Designing a Helical Minibinder for a DUF4280 Domain

The site on this DUF4280 domain-containing protein from Pseudomonadota is built from loops, in which leucine, proline and valine lie beside a few polar and charged residues. The chemical problem is to fit the side chains of a 71-residue helical minibinder to that irregular, mixed surface.

Target: MALHVCAGATLKCSLGLTPSTMVILPLHRMLTNGKPAANIGDHVPLLNILPFGVCQLTRLPCVPATPAPWVVGAPNAIVDNLPLLNDSSILNCMLGGIVEVVRAGQSTELVP

Starting binder: GPRDVPEETREEMRAAFRLQIRQLRKAFGDIASSEEIRRLLKAALRYLAKKDPEIYRTAKEILDEVIEEMN

In silico complex, binder last:
Amino acid sequence: MALHVCAGATLKCSLGLTPSTMVILPLHRMLTNGKPAANIGDHVPLLNILPFGVCQLTRLPCVPATPAPWVVGAPNAIVDNLPLLNDSSILNCMLGGIVEVVRAGQSTELVP
Amino acid sequence: GPRDVPEETREEMRAAFRLQIRQLRKAFGDIASSEEIRRLLKAALRYLAKKDPEIYRTAKEILDEVIEEMN
């Protein structure tokens, strides 16, 4: 069981100097506790995944290179027809960084 | 119509766009104008909203409002 992720979650990248806040546009999303829940499709650069400050590899402002969905282990929980994110999910950046959840954006709801 | 999207959803869209614009300006404001950031977000909305053209239209309207608000 892990916390589900919603808009406002804090993310970090292993190559980024600063964490960033996850954004989910509520396009077909019911709000839970005032915020939309995240799914594995919420990986779009600069829309869902905001810059992690300066990238340690490039030494330039982060441009998240996240073309693939999140990797998550919660297949029974679905939002907007895709598996829900939990706080153990990871997202791969093509530059070699690993994006992880630092705070899920809510603290009361768990998913398998 | 424009009343089909609940007000709480509209407020969450505004909050999302404000955060996106603020962070993009912080990261890229030296190399991208506000108009370029606007065009980036609108193009990306087209990919996210193909399931529901009405919500997409509402999201574009709200984005324009937020950009004017933040100028």

The structures and outcomes described here are computed predictions, and none has been measured. Each candidate adds swaps to the baseline, the best binder so far, and is compared with it.

1. The first candidate is F28M/K42L/A49R. Binder Phe28, on helix 1, rests against target Leu46, Pro51, Pro61 and Val63. On helix 2, Lys42 has no lasting contact and Ala49 grazes target Leu27. Introduced into the baseline, the swaps produce a large loss in predicted binding. None of the new residues holds a contact. Losing the broad aromatic ring is a plausible cause, although the other swaps may contribute.

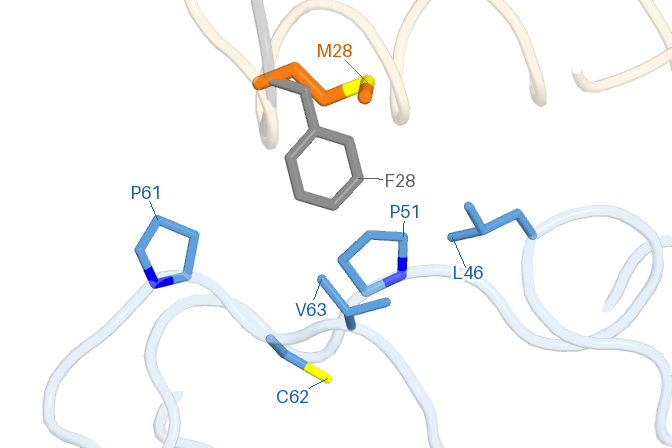
F28M near target Leu46, Pro51, Pro61 and Val63, with the old side chain gray, the new one orange and target residues blue. These views use one predicted model apiece and draw its polar contacts as dashes; only those that persist from model to model count as bonds in the text.

2. L24I/F28M/I55M changes Phe28 along with binder Leu24, which touches target Leu46, and Ile55 on helix 3, which touches target Leu27. With these swaps in place, predicted binding falls. Ile24 and Met55 keep their partners, but Met28 only brushes target Val63. Flexible methionine seems a poor substitute for the ring.

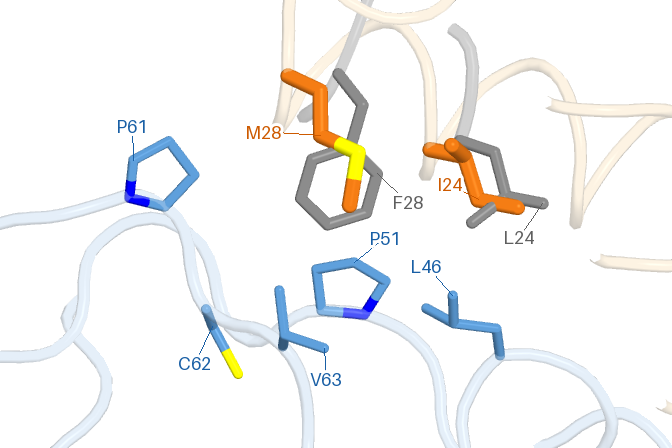
F28M and L24I with target Leu46, Pro51, Pro61 and Val63.

3. E12D/M13L/Q20M lies along helix 1. Binder Glu12 meets target Pro26, Leu31 and Pro36, while Met13 meets target Pro26. Gln20 touches target Val23 and hydrogen-bonds to the backbone of target Leu47. Modelled in complex, the variant is seemingly a weaker binder. Leu13 adds target Leu25, and Met20 trades the hydrogen bond for packing on target Leu47 and Leu50. The shorter Asp12, however, reaches only target Pro26, and binder Glu8, Phe17 and Leu19 each lose a contact. These losses may outweigh the additions.

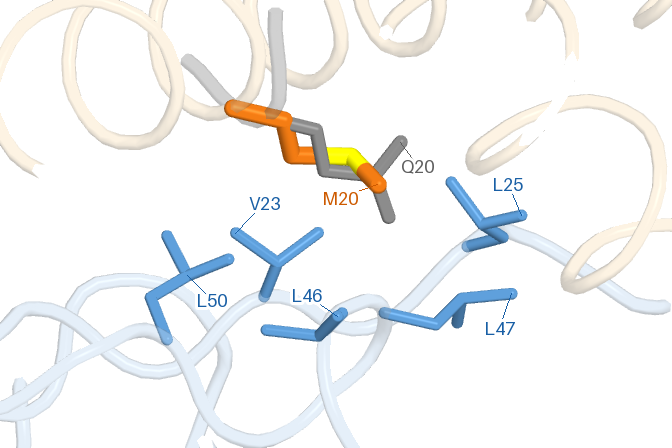
Q20M among target Val23, Leu47 and Leu50.

4. T9N/L24R/A27E replaces binder residues that touch target Pro26, Leu46 and Pro51, respectively. The computed verdict is a probable severe impairment. The binder has no reliable placement, so its new contacts cannot be read. Putting two charges against nonpolar surface is a likely cause, since charged groups are costly to strip of water.

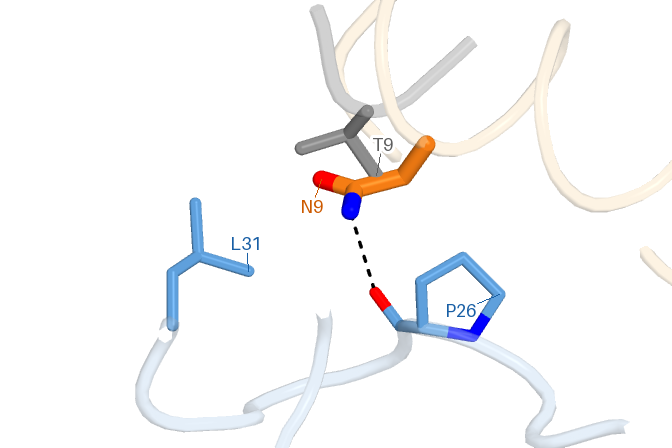
T9N beside target Pro26 and Leu31.

5. In L19F/L45M/L48Y, binder Leu19 starts against target Thr21, Val23 and Leu50. On helix 2, Leu45 skims target Leu25 and Leu27, and Leu48 touches target Leu47. With these swaps, the modelled binder appears to bind less tightly. Phe19 keeps the same partners, and Met45 lies against target Leu25 and Leu47. Tyr48 adds target Leu27 and hydrogen-bonds to target Asp42 and Asn48. The richer contacts do not explain the decline.

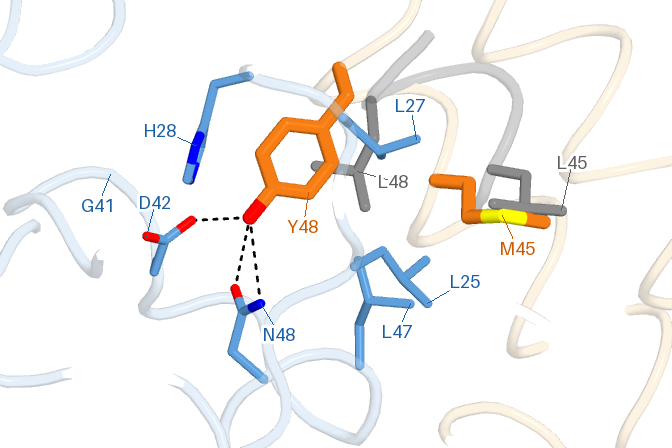
L48Y and L45M with target Leu25, Leu27, Asp42, Leu47 and Asn48.

6. Q20V/D52Y alters binder Gln20, with its hydrogen bond to the target backbone, and the loop residue Asp52, which touches and hydrogen-bonds to target His28. The swaps produce essentially no net change in predicted binding. Val20 sits on target Val23 and Leu50, while Tyr52 leans on target His28 and hydrogen-bonds to target Asp80. New interactions may simply balance lost ones. The starting binder remains the baseline.

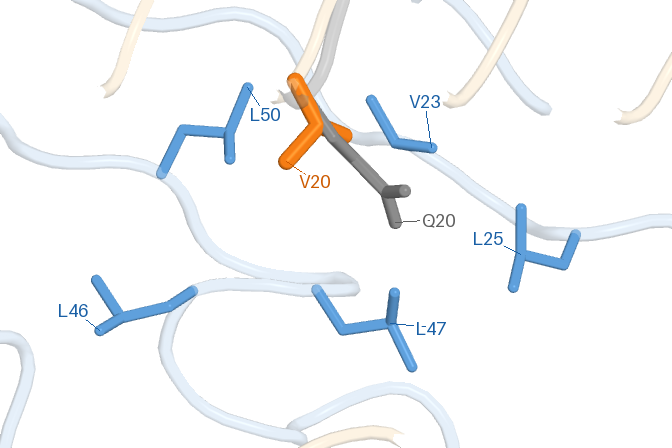
Q20V with target Val23, Leu47 and Leu50.

7. L19I/Q20L changes the two neighboring binder residues that share target Val23. With the pair in place, predicted binding rises, and this candidate becomes the baseline. Ile19 keeps target Thr21 and Val23 but releases Leu50. Leu20 gives up the hydrogen bond and nestles among target Val23, Leu47 and Leu50. Burying this nonpolar cluster probably helps. Met20 reaches the same residues in candidate 3, however, so side-chain shape or the accompanying swaps must also matter.

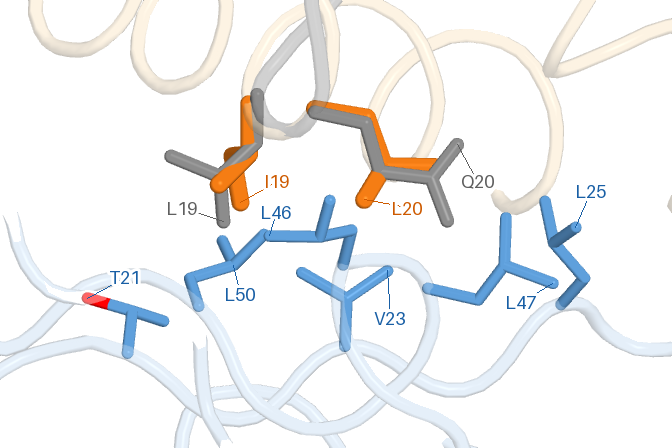
Q20L and L19I with target Thr21, Val23, Leu47 and Leu50.

8. A44L/D52W enlarges binder Ala44, on helix 2 against target Leu47, and Asp52, against target His28. The modelled variant is seemingly a much weaker binder. Leu44 still touches target Leu47, and Trp52 spans target Leu27 and His28, so the contacts give no clear explanation. One possibility is that the added bulk disturbs how the helices sit.

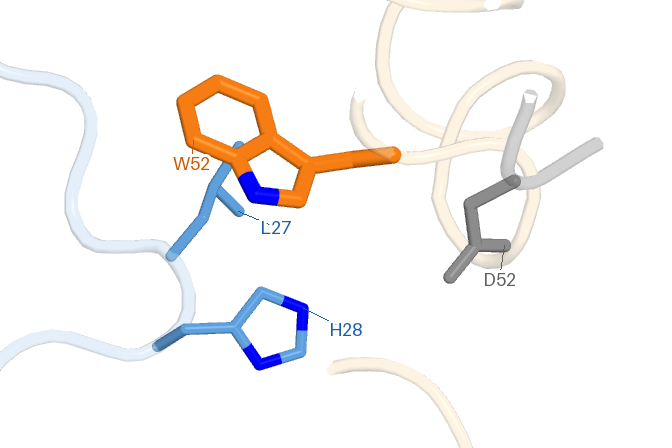
D52W near target Leu27 and His28, with the old binder laid onto the new pose.

9. Next comes E12Q/L48Y. In the present baseline, binder Glu12 touches target Pro26, Leu31 and Pro36 and forms a salt bridge with target Lys35. Binder Leu48 touches target Leu27. The prediction is a probable impairment. Neutral Gln12 keeps only target Pro26, and Tyr48 shifts to target Leu47. Together with Asp12, this suggests that both the length and the charge of glutamate are useful, though the tyrosine could be responsible instead.

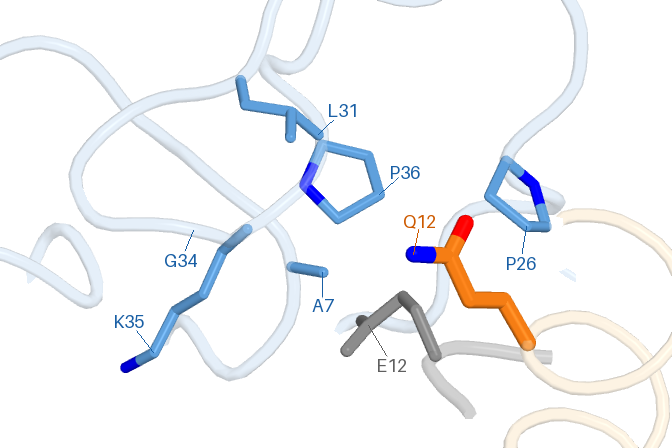
E12Q with target Pro26, Leu31, Lys35 and Pro36.

10. L20I/I21V/L40M changes binder Leu20, set among target Val23, Leu47 and Leu50, and two residues without lasting target contacts. With these swaps, the modelled binder appears to bind more tightly, and it becomes the baseline. Ile20 keeps all three partners, Val21 stays off the target, and Met40 grazes target Leu46. Binder Leu24 gains target Pro51, while Phe28 exchanges target Leu46 for Pro61 and Cys62. Helix 1 may be seated better, but no single swap can be credited.

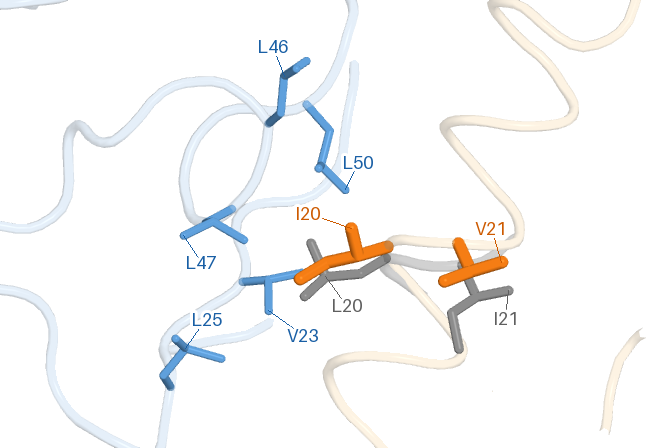
L20I and I21V with target Val23, Leu47 and Leu50.

11. L24F/A44V enlarges binder Leu24, which touches target Leu46 and Pro51, and Ala44, which touches target Leu47. Introduced into the baseline, the pair produces a loss in predicted binding. Phe24 retains only target Leu46, Val44 makes glancing contacts, and binder Ile20 loses target Leu47. The larger side chains may prop the surfaces apart.

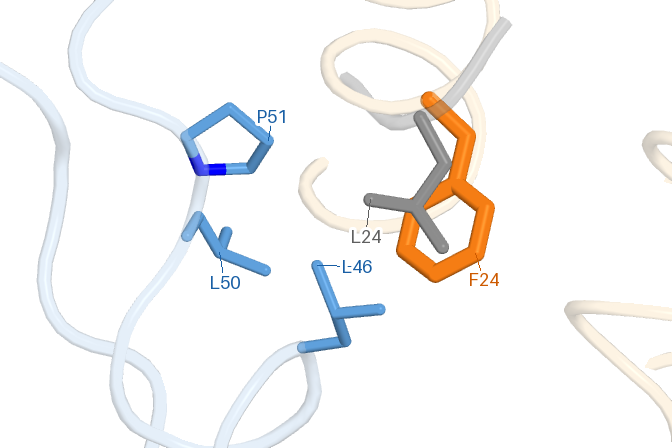
L24F with target Leu46, Leu50 and Pro51.

12. Q23N/L45F shortens binder Gln23, which lies on target Leu50, and replaces Leu45, now on target Leu47. With both in place, predicted binding rises, giving a new baseline. Asn23 keeps its partner, while Phe45 makes no lasting target contact. Binder Phe17 gains target Leu47 and binder Leu48 gains target Leu25 and Leu47, although Phe28 releases target Pro51 and Cys62. The benefit may therefore be indirect, arising from the repacking of neighbors.

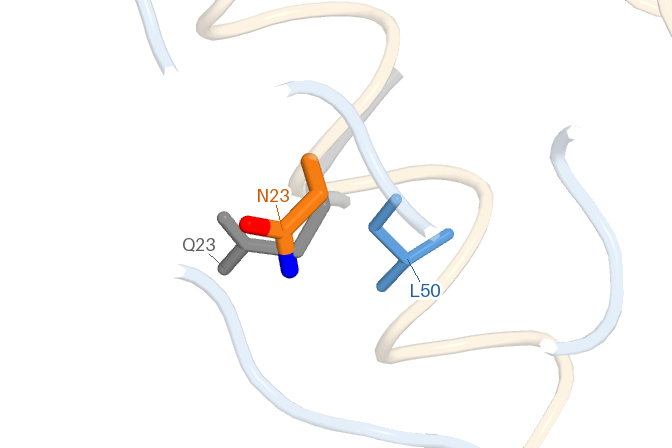
Q23N beside target Leu50.

13. A27G/D52T changes binder Ala27, whose methyl group meets target Pro51, and Asp52, which now only brushes target Leu27 and His28. The modelled variant is seemingly a weaker binder. Gly27 merely grazes target Pro61, Thr52 holds no contact, and binder Lys51 loses its salt bridge to target Asp80. Either lost interaction could matter, as could glycine's tendency to loosen a helix.

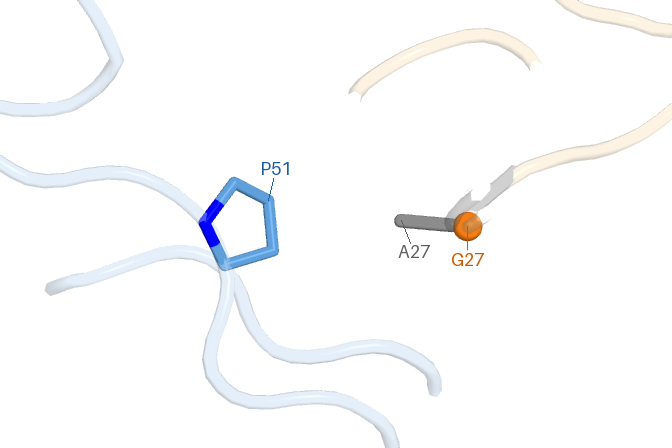
A27G beside target Pro51.

14. L48Y/K51R lies on helix 2. Binder Leu48 touches target Leu25 and Leu47, and Lys51 pairs with target Asp80 while sitting near the like-charged target Arg29. The computed result is a probable impairment. Tyr48 keeps both partners and Arg51 keeps the salt bridge, but binder Phe17 loses target Leu47. Every candidate carrying Tyr48 fares worse, which hints at a poor fit for the ring without isolating it.

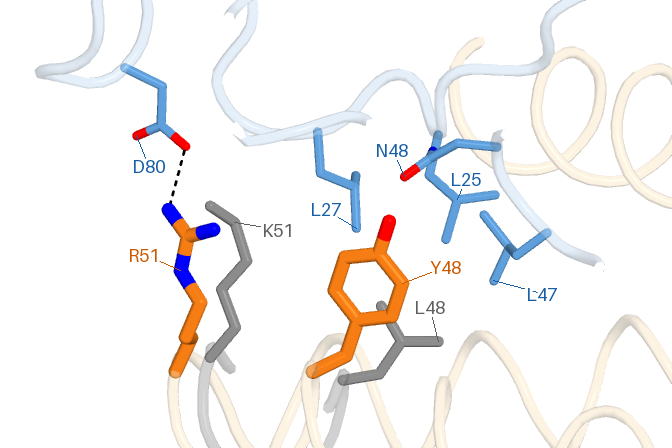
L48Y and K51R with target Leu25, Leu47 and Asp80.

15. In T9S/F28I/A44K, binder Thr9 starts in light contact with target Pro26, Phe28 rests on target Pro61 and Val63, and Ala44 skims target Val44, Pro45 and Leu47. With these swaps, the modelled binder appears to bind far less tightly. Its pose shifts: Ser9 touches only lightly, Ile28 has no lasting contact, and Lys44 lands on target Leu27. Removing the ring and forcing a long, charged side chain toward nonpolar residues could both displace it.

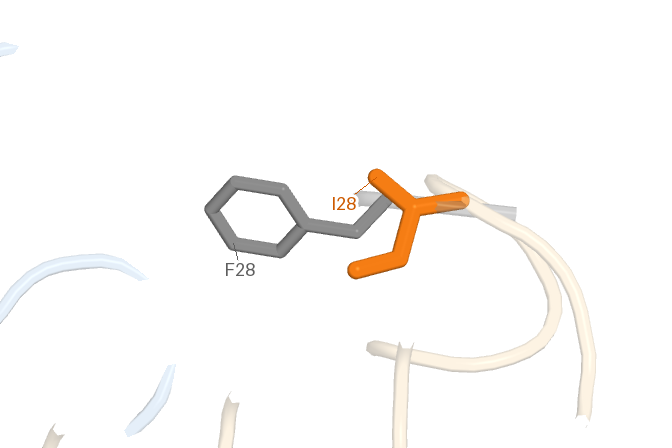
F28I, with the old binder laid onto the new pose and no target residue close enough to draw.

16. L24I/F28L/L41Y changes binder Leu24, on target Leu46 and Pro51; Phe28, on target Pro61 and Val63; and Leu41 of helix 2, on target Leu46. The swaps produce a large loss in predicted binding. Ile24 only grazes target Leu46, Leu28 keeps just target Pro61, and binder Phe17 and Ile20 both lose target Leu47. Tyr41 gains that leucine and hydrogen-bonds to the backbone of target Leu46, but this apparently cannot offset the thinner packing along helix 1.

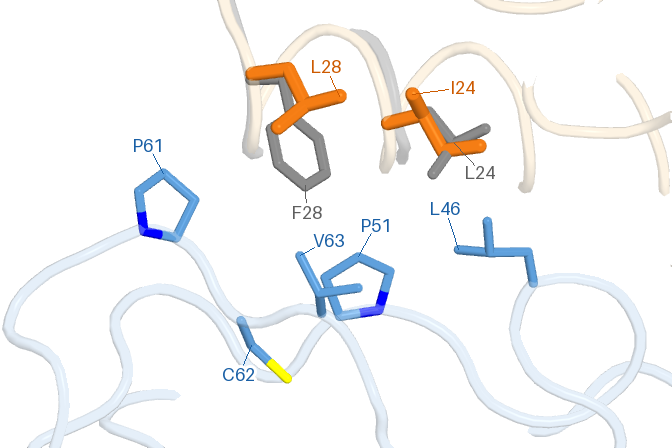
F28L and L24I with target Leu46, Pro51, Pro61 and Val63.

The best design is candidate 12, which differs from the start by L19I/Q20I/I21V/Q23N/L40M/L45F. It is predicted to bind far better than the starting binder, and its interface is modelled with confidence.

Final binder: GPRDVPEETREEMRAAFRIIVRNLRKAFGDIASSEEIRRMLKAAFRYLAKKDPEIYRTAKEILDEVIEEMN

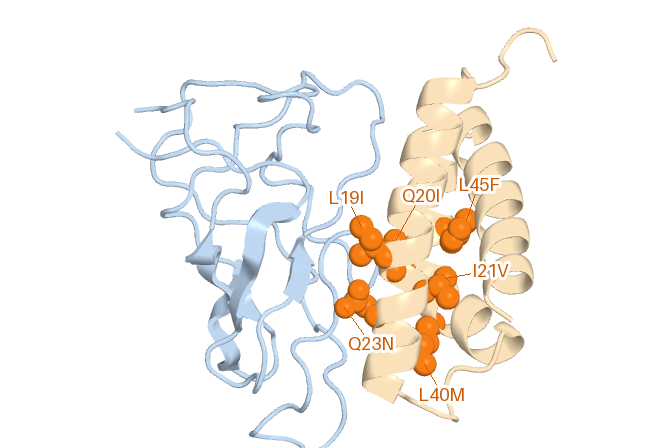
The final complex, with the target pale blue, the binder pale orange and side chains that differ from the start shown as orange spheres.

For this target, the predictions favor closely fitted nonpolar side chains, chiefly on helix 1. Binder position 20 suits a branched aliphatic residue, isoleucine or leucine, among target Val23, Leu47 and Leu50. Binder Leu24 and Ala27 cover target Leu46 and Pro51, and the ring of Phe28 covers target Pro61 and Val63. Binder Phe17 and Leu48 share target Leu25 and Leu47. At the margins, the predictions favor keeping binder Glu12 by target Pro26 and binder Lys51 by target Asp80.

They disfavor replacing binder Phe28 with an aliphatic residue, enlarging Ala44, placing tyrosine at 48, or putting charges at 24 and 27. Extra bulk and new hydrogen bonds bring no dependable predicted gain. Because every candidate combines swaps, each of these preferences remains an inference.